# Nanobody variants against a Clostridium biotin/lipoyl attachment protein

A glutamine, polar between an isoleucine and a valine, sits in a loop of the target, a biotin/lipoyl attachment protein from Clostridium. The sequence used may represent one domain of that protein. A script mutated a 118-residue nanobody against it, building each variant on the best design so far, called the current lead. All structures, and all gains and losses in binding, were computed rather than measured.

Target sequence: MKYMVTVNNKKYEVEVMDNSQKENLENEIKNTNEIKEPLKAPMPGTIIDIKVNIGDSVKRGDTLFILEAMKMESEIASPWDGIIKEIQVIKGASVDTNDILAVFE

Starting nanobody: EVQLVESGGGLVQPGGSLRLSCTASGMISNFYLMGWYRQAPGNQRELAATITSLGRAYYADSVKGRFTISRDKNTVYLQMNSLKPEDTAVYYCHLQLSYRGRPSEDYWGQGTQVTVSS

Modelled complex:
Amino acid sequence: MKYMVTVNNKKYEVEVMDNSQKENLENEIKNTNEIKEPLKAPMPGTIIDIKVNIGDSVKRGDTLFILEAMKMESEIASPWDGIIKEIQVIKGASVDTNDILAVFE
Amino acid sequence: EVQLVESGGGLVQPGGSLRLSCTASGMISNFYLMGWYRQAPGNQRELAATITSLGRAYYADSVKGRFTISRDKNTVYLQMNSLKPEDTAVYYCHLQLSYRGRPSEDYWGQGTQVTVSS
């Protein structure tokens, strides 16, 4: 809703926004400032183990997945502290470089 | 308590199609996977298709290109095309929930028979 208010013989247009609109805008700004990129596969291979569950709190350096490539196992570590929001692979999944493995909150 | 209600099985000729559905009722949190496993007589239960919370689908090699899994909220569908006698099995709906600090929980439907025979 928009209103016209006169103060000291000057007119001002005041727009009154409801709380849901303000809240949504503030949430988008906060989410943008705190968005963590998804954890992605560093190379093609097979996910042979998943060491986390959705909802787990992890720290930078914690091993989250074991990736097998060219008959070698590699640990895929968390790039930051956070909480696992989603897991997008299953044990035995084939992945390519940059396939999403996990999404953080 | 989570319950899975399956439907859509039956008898079909080779080359035919069936569509399975499974609806999860009850409180569902920390959703990880929902999909279908199958078990033919004398065999172990094996994954046919599953879908993640964000919609990434995984298929057994034996069904790729013929089966399509999809999800609408708490319901998953398995469209099975170009059915072969080898697809004959009991199909079980599967739901996997994952909890912080607790083991994951797996829920299974009672199974629906799919028979592909001339």

Numbering runs sequentially along each chain, without an antibody scheme, making that glutamine target Q88. All mutations were in the binder's antigen-binding loops, CDR1 to CDR3. The starting design could not be placed reliably on the target.

## 1. L33G

L33G, applied to this binder, yielded a looser predicted binder. It removed a hydrophobic side chain from CDR1, but with neither design reliably docked, no contact explained the decline.

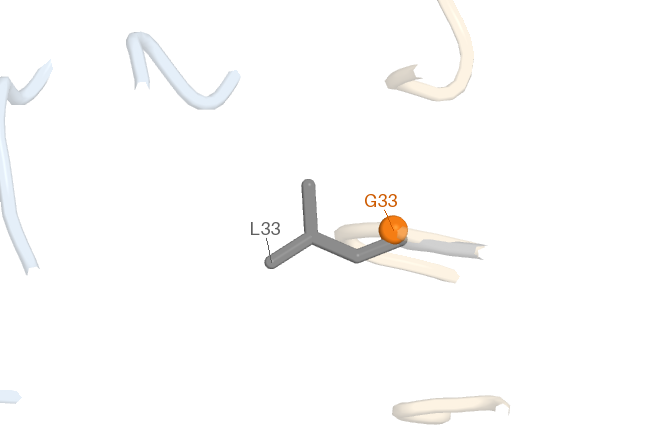
L33G, with no target residue near enough to draw; close-ups show old side chains in gray, new ones in orange and target residues in blue. Throughout, dashed lines are the polar contacts of just the one model drawn; the text follows the consensus of the predictions, so the two can differ.

## 2. Y32D and Y58V

In terms of predicted binding, Y32D with Y58V was a step backward. Tyrosines in CDR1 and CDR2 gave way to a short acid and a small hydrophobe. The binding mode remained unresolved, leaving the cause unknown.

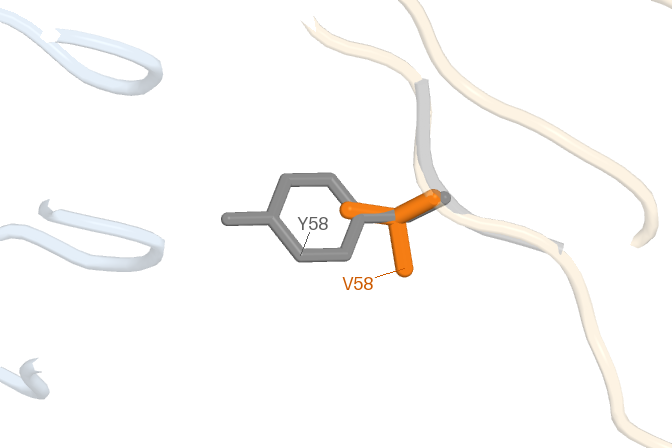
Y58V, with no target residue near enough to draw.

## 3. S53N

Modelled binding under S53N was impaired. A larger amide replaced a CDR2 hydroxyl, and there was still no dependable interface from which to interpret the change.

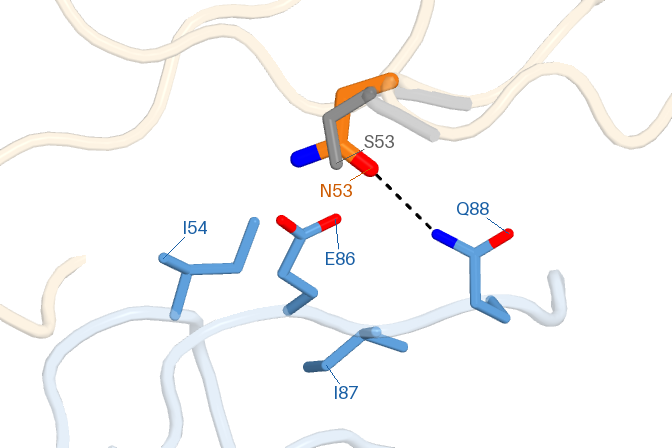
S53N beside target I54, E86, I87 and Q88.

## 4. L54I and S98Y

The variant with L54I and S98Y was predicted to bind less tightly than the current lead. Neither the rebranched CDR2 side chain nor the new CDR3 ring could be assigned contacts. The starting design remained the lead.

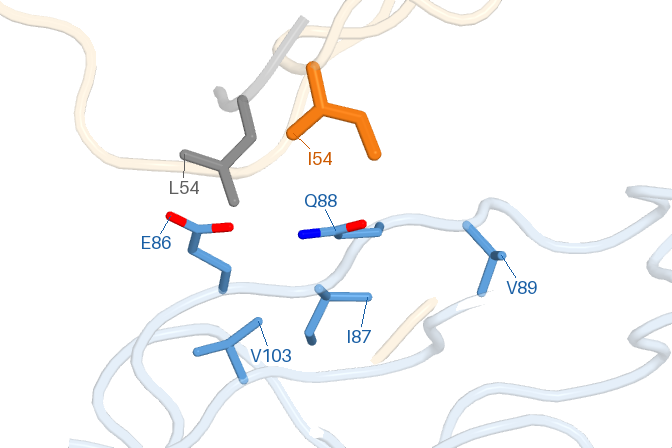
L54I beside target E86, I87, Q88, V89 and V103.

## 5. S98T and Y99V

Adding S98T and Y99V made predicted binding tighter, and both were carried forward. A defined interface now emerged. In CDR3, binder T98 lay against target I54, while binder V99 had no persistent partner. Threonine's extra methyl group may have suited the isoleucine, or removing the bulky tyrosine may have let the loop settle; the pair did not separate these possibilities.

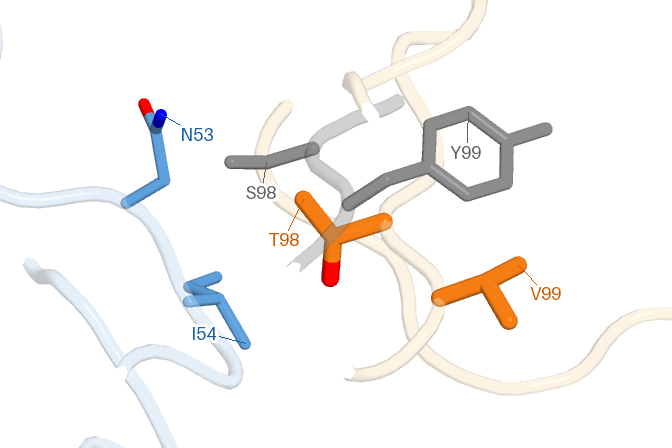
S98T and Y99V beside target N53 and I54.

## 6. Y58H

With Y58H, the binder was expected to bind much less tightly. In CDR2 of the current lead, Y58 hydrogen-bonded to the backbone of target Q88 and rested against target V89, I90 and A93. With histidine, the complex lost its defined arrangement. The smaller, more polar ring probably could not both cover that hydrophobic patch and reach the backbone.

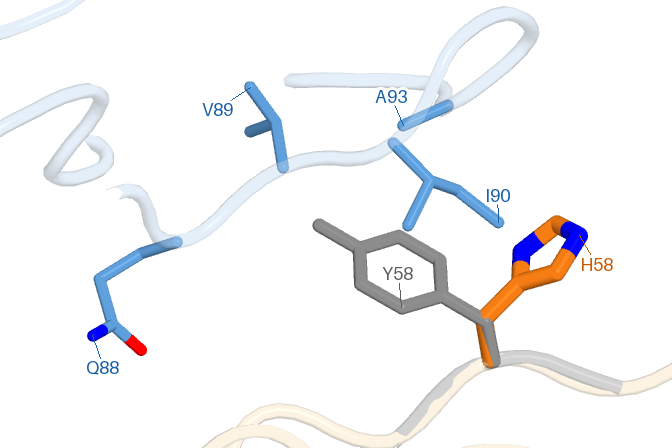
Y58H beside target Q88, V89, I90 and A93.

## 7. Y32R and T50D

Y32R and T50D together yielded a far looser predicted binder. Binder Y32 had contacted target I54 and I87 and hydrogen-bonded to the backbone of target V89, while binder T50, in CDR2, grazed target I90. The variant could not be docked reliably. Both mutations put charge near hydrophobic side chains, a plausible cost in either place.

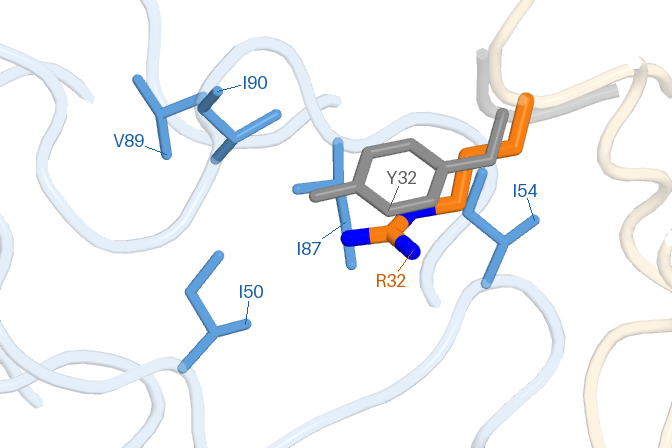
Y32R beside target I50, I54, I87, V89 and I90.

## 8. T52Y and T98I

For predicted binding, T52Y with T98I was a large step backward. Binder T52, in CDR2, had nestled against target Q88 and hydrogen-bonded to it, and binder T98 had met target I54. No clear binding mode remained. Tyrosine may have been too large for the close approach to the glutamine, although T98I could also have contributed.

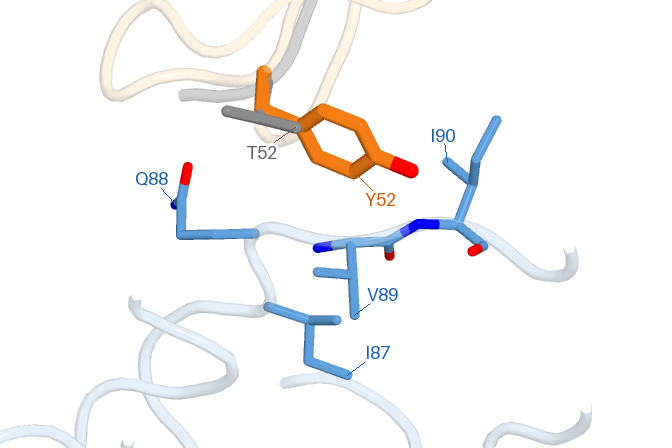
T52Y beside target I87, Q88, V89 and I90.

## 9. G55P and Y58L

Modelled binding under G55P and Y58L was severely impaired, and the variant's placement became uncertain. Binder G55 had only brushed target Q88, but proline could have distorted CDR2 there. Leucine at binder position 58 kept hydrophobic character but could not supply a side-chain hydrogen bond to the target backbone.

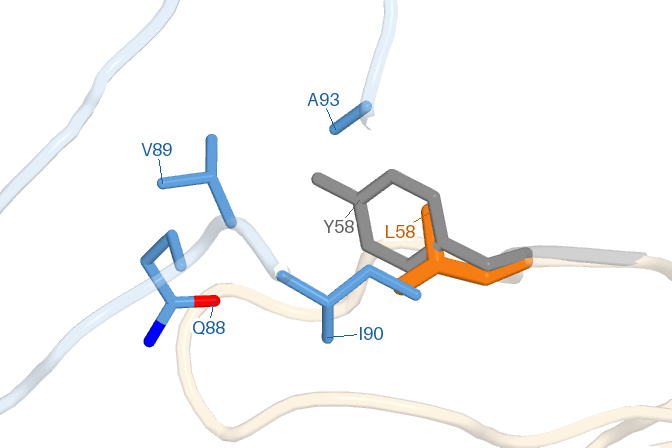
Y58L beside target Q88, V89, I90 and A93.

## 10. L33I and Y58N

The variant with L33I and Y58N was predicted to bind far less tightly, and had no settled orientation. Binder L33 had lain against target I90, a fit that isoleucine's different branching might disturb. Asparagine can form hydrogen bonds, but it lacked the reach and broad face that binder Y58 had presented to target V89, I90 and A93.

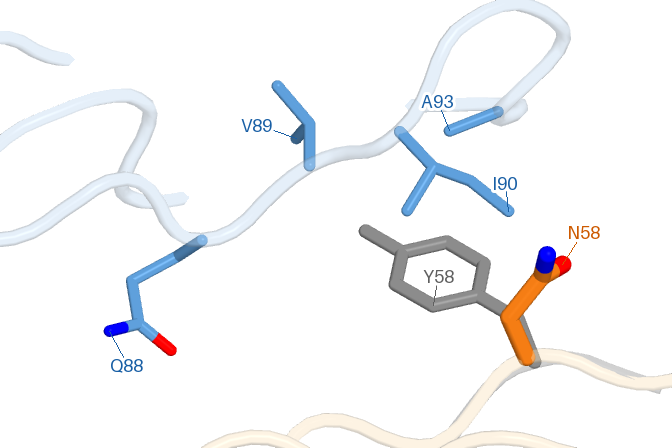
Y58N beside target Q88, V89, I90 and A93.

## 11. T52S and R100V

Adding T52S and R100V made predicted binding much weaker. Binder R100, in CDR3, had contacted target G55 and I83 and formed a salt bridge with target E105, an ion pair impossible for valine. Serine retained a hydroxyl at binder position 52, next to target Q88, but lost a methyl group. No trustworthy complex remained to distinguish the two effects.

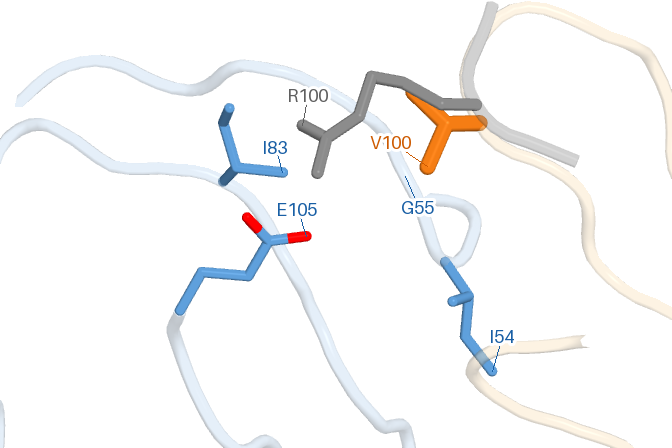
R100V beside target I54, G55, I83 and E105.

## 12. T50S and S53K

With T50S and S53K, the binder was expected to bind much less tightly, and its contacts could not be established. Binder T50 had made only marginal contact with target I90, whereas binder S53 had hydrogen-bonded to target Q88. A long lysine may have been unable to reproduce that short-range bond, though it was not tested alone.

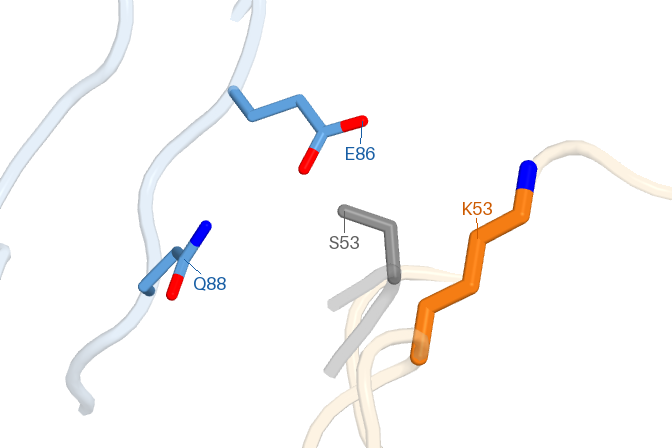
S53K beside target E86 and Q88.

## 13. L33Y and R100W

L33Y with R100W yielded a far looser predicted binder without a defined interface. A large ring replaced the binder leucine against target I90, and another replaced the binder arginine paired with target E105. Crowding, loss of charge or both could have been responsible.

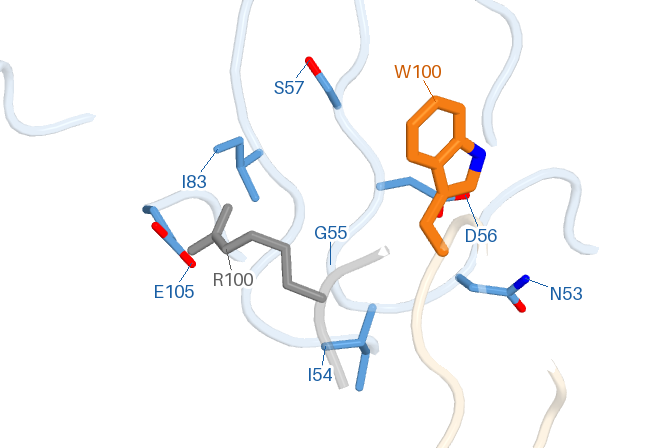
R100W beside target N53, I54, G55, D56, S57, I83 and E105.

## 14. L54R

In terms of predicted binding, L54R was a large improvement, and this variant became the current lead. In CDR2, binder L54 had lain along target E86 and Q88, with a backbone hydrogen bond to the latter. Arginine kept all of this and added a salt bridge to target E86. The gain most likely arose because its aliphatic stem stood in for leucine while its charged tip complemented the acid.

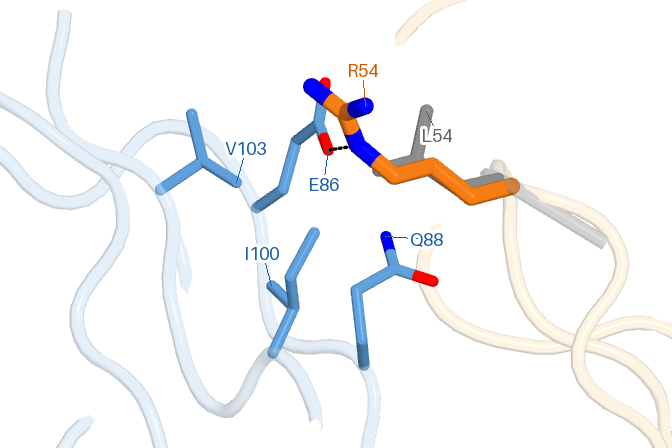
L54R beside target E86, Q88, I100 and V103.

## 15. Y32F and Y58G

Modelled binding under Y32F and Y58G was severely impaired, with no reliable docking. Phenylalanine kept the ring that had met target I54 and I87 but lacked the hydroxyl that presumably bonded to the target V89 backbone. Glycine removed the entire side chain at binder position 58, a change drastic enough to obscure any effect of Y32F.

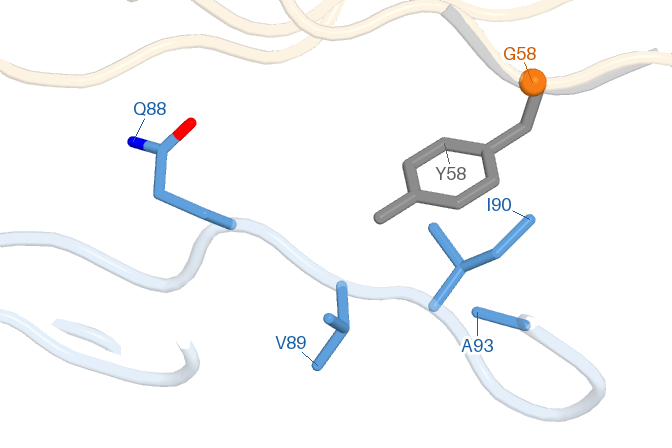
Y58G beside target Q88, V89, I90 and A93.

## 16. R54F and R100K

The variant with R54F and R100K was predicted to bind far less tightly, and its position on the target was unclear. Phenylalanine could not form the salt bridge to target E86, consistent with a preference for positive charge there. Lysine conserved the charge of binder R100, which in this lead contacted only target I83, but its contribution was not isolated.

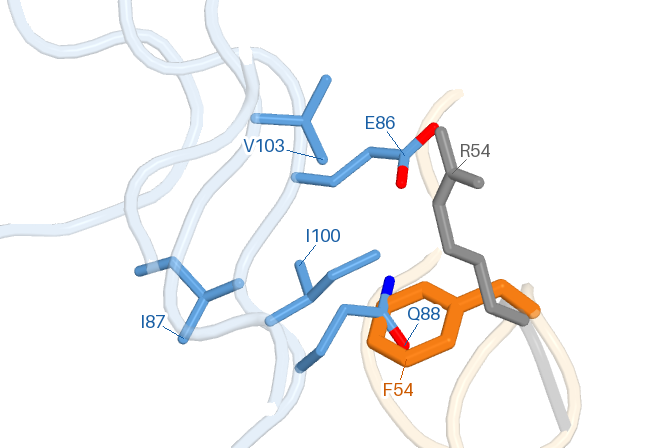
R54F beside target E86, I87, Q88, I100 and V103.

## 17. S53G and R56Y

Adding S53G and R56Y made predicted binding much weaker and left the interface unresolved. Glycine removed the binder hydroxyl directed at target Q88. Binder R56, in CDR2, had hydrogen-bonded to the backbone of target S94 and lain against target D99 in a salt bridge. The lost hydroxyl or a poorly accommodated ring could each have mattered.

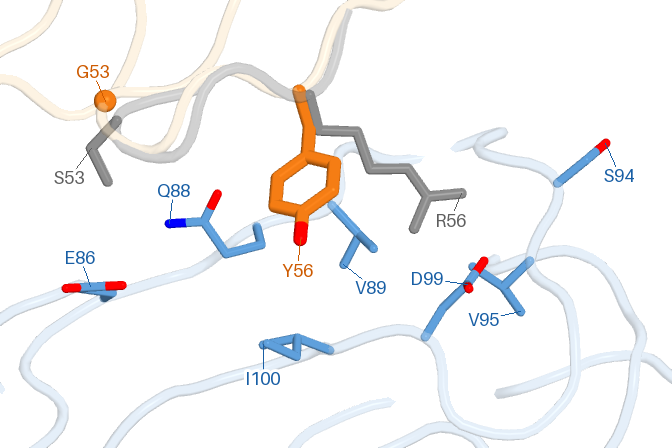
R56Y and S53G beside target E86, Q88, V89, S94, V95, D99 and I100.

## 18. S53D and Y58M

With S53D and Y58M, the binder was expected to bind much less tightly, and no dependable arrangement was found. Aspartate replaced the serine bonded to target Q88 and may have been repelled by nearby target E86. Methionine offered hydrophobic bulk for target V89, I90 and A93, but neither tyrosine's ring nor its hydroxyl.

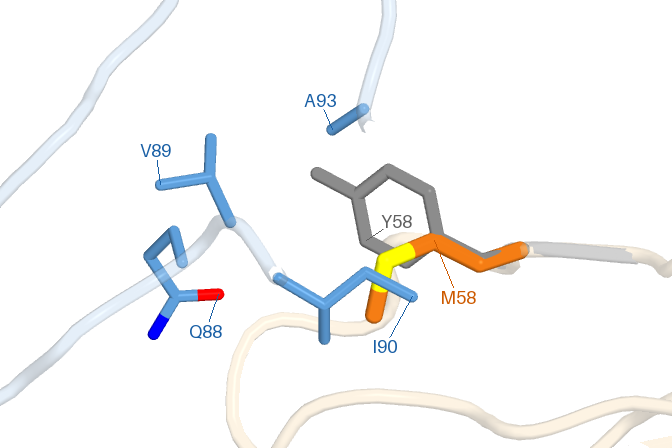
Y58M beside target Q88, V89, I90 and A93.

## 19. R56K and R102P

R56K and R102P together yielded a tighter predicted binder, and both were kept. Binder K56 gave up the arginine's bonds to target S94 and D99 and only skimmed target Q88, so those bonds appeared dispensable. Binder position 102, in CDR3, had no lasting contact before or after.

The binder instead shifted on the target. Its Y32 gained contact with target I90, and its V99 met target I50 and formed a backbone hydrogen bond to target N53. Binder Y32 and T98 left target I54, and binder R100 left target I83. Proline may have stiffened CDR3 in a favorable shape, but neither mutation could be credited individually.

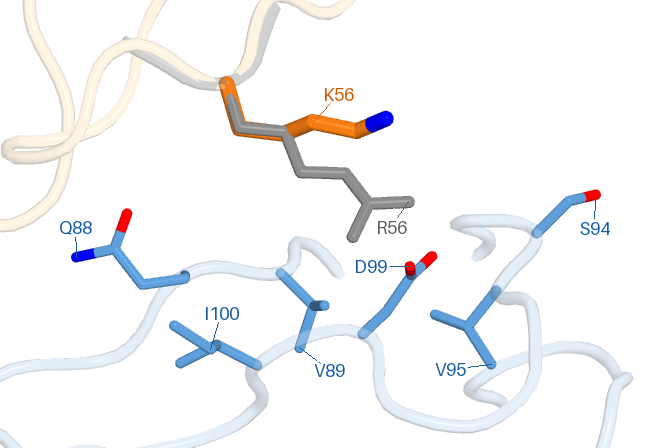
R56K beside target Q88, V89, S94, V95, D99 and I100.

## The resulting design

The best design overall carried L54R, R56K, S98T, Y99V and R102P. It was predicted to bind far better than the starting nanobody, through a confidently modelled interface.

Final sequence: EVQLVESGGGLVQPGGSLRLSCTASGMISNFYLMGWYRQAPGNQRELAATITSRGKAYYADSVKGRFTISRDKNTVYLQMNSLKPEDTAVYYCHLQLTVRGPPSEDYWGQGTQVTVSS

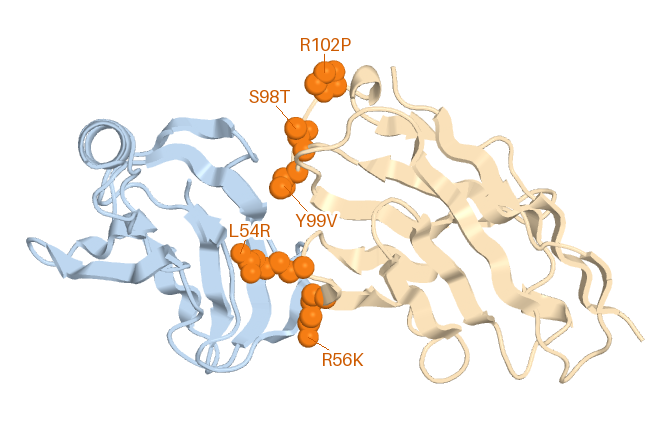
The final complex, with the target in pale blue, the binder in pale orange and side chains differing from the start as orange spheres.

## What the predictions favor

The predictions favored a CDR2 gathered around target Q88. Small hydroxyl side chains, binder T52 and S53, hydrogen-bonded to it, and binder R54 lay alongside while pairing with target E86. Binder Y58 bonded to the target Q88 backbone and covered target V89, I90 and A93. Arginine at 54 and tyrosine at 58 were the best-supported choices, each tested by a single mutation against a defined interface.

The target's hydrophobic side chains called for nonpolar partners. Binder Y32 met target I87, V89 and I90 while bonding to the V89 backbone, binder L33 met target I90, and binder V99 met target I50 and I87. At the polar edge, binder R100 formed a salt bridge with target D49, contacted target K51 and hydrogen-bonded to the backbone of target I50. The backbones of binder V99 and R100 both bonded to target N53.

The predictions argued against replacing binder Y58 or leaving target E86 without a positive partner. More tentatively, since the evidence came mostly from paired mutations, they disfavored charge against the hydrophobic patch, changes to the small hydroxyl residues at binder positions 52 and 53, and replacement of binder Y32, L33 or R100.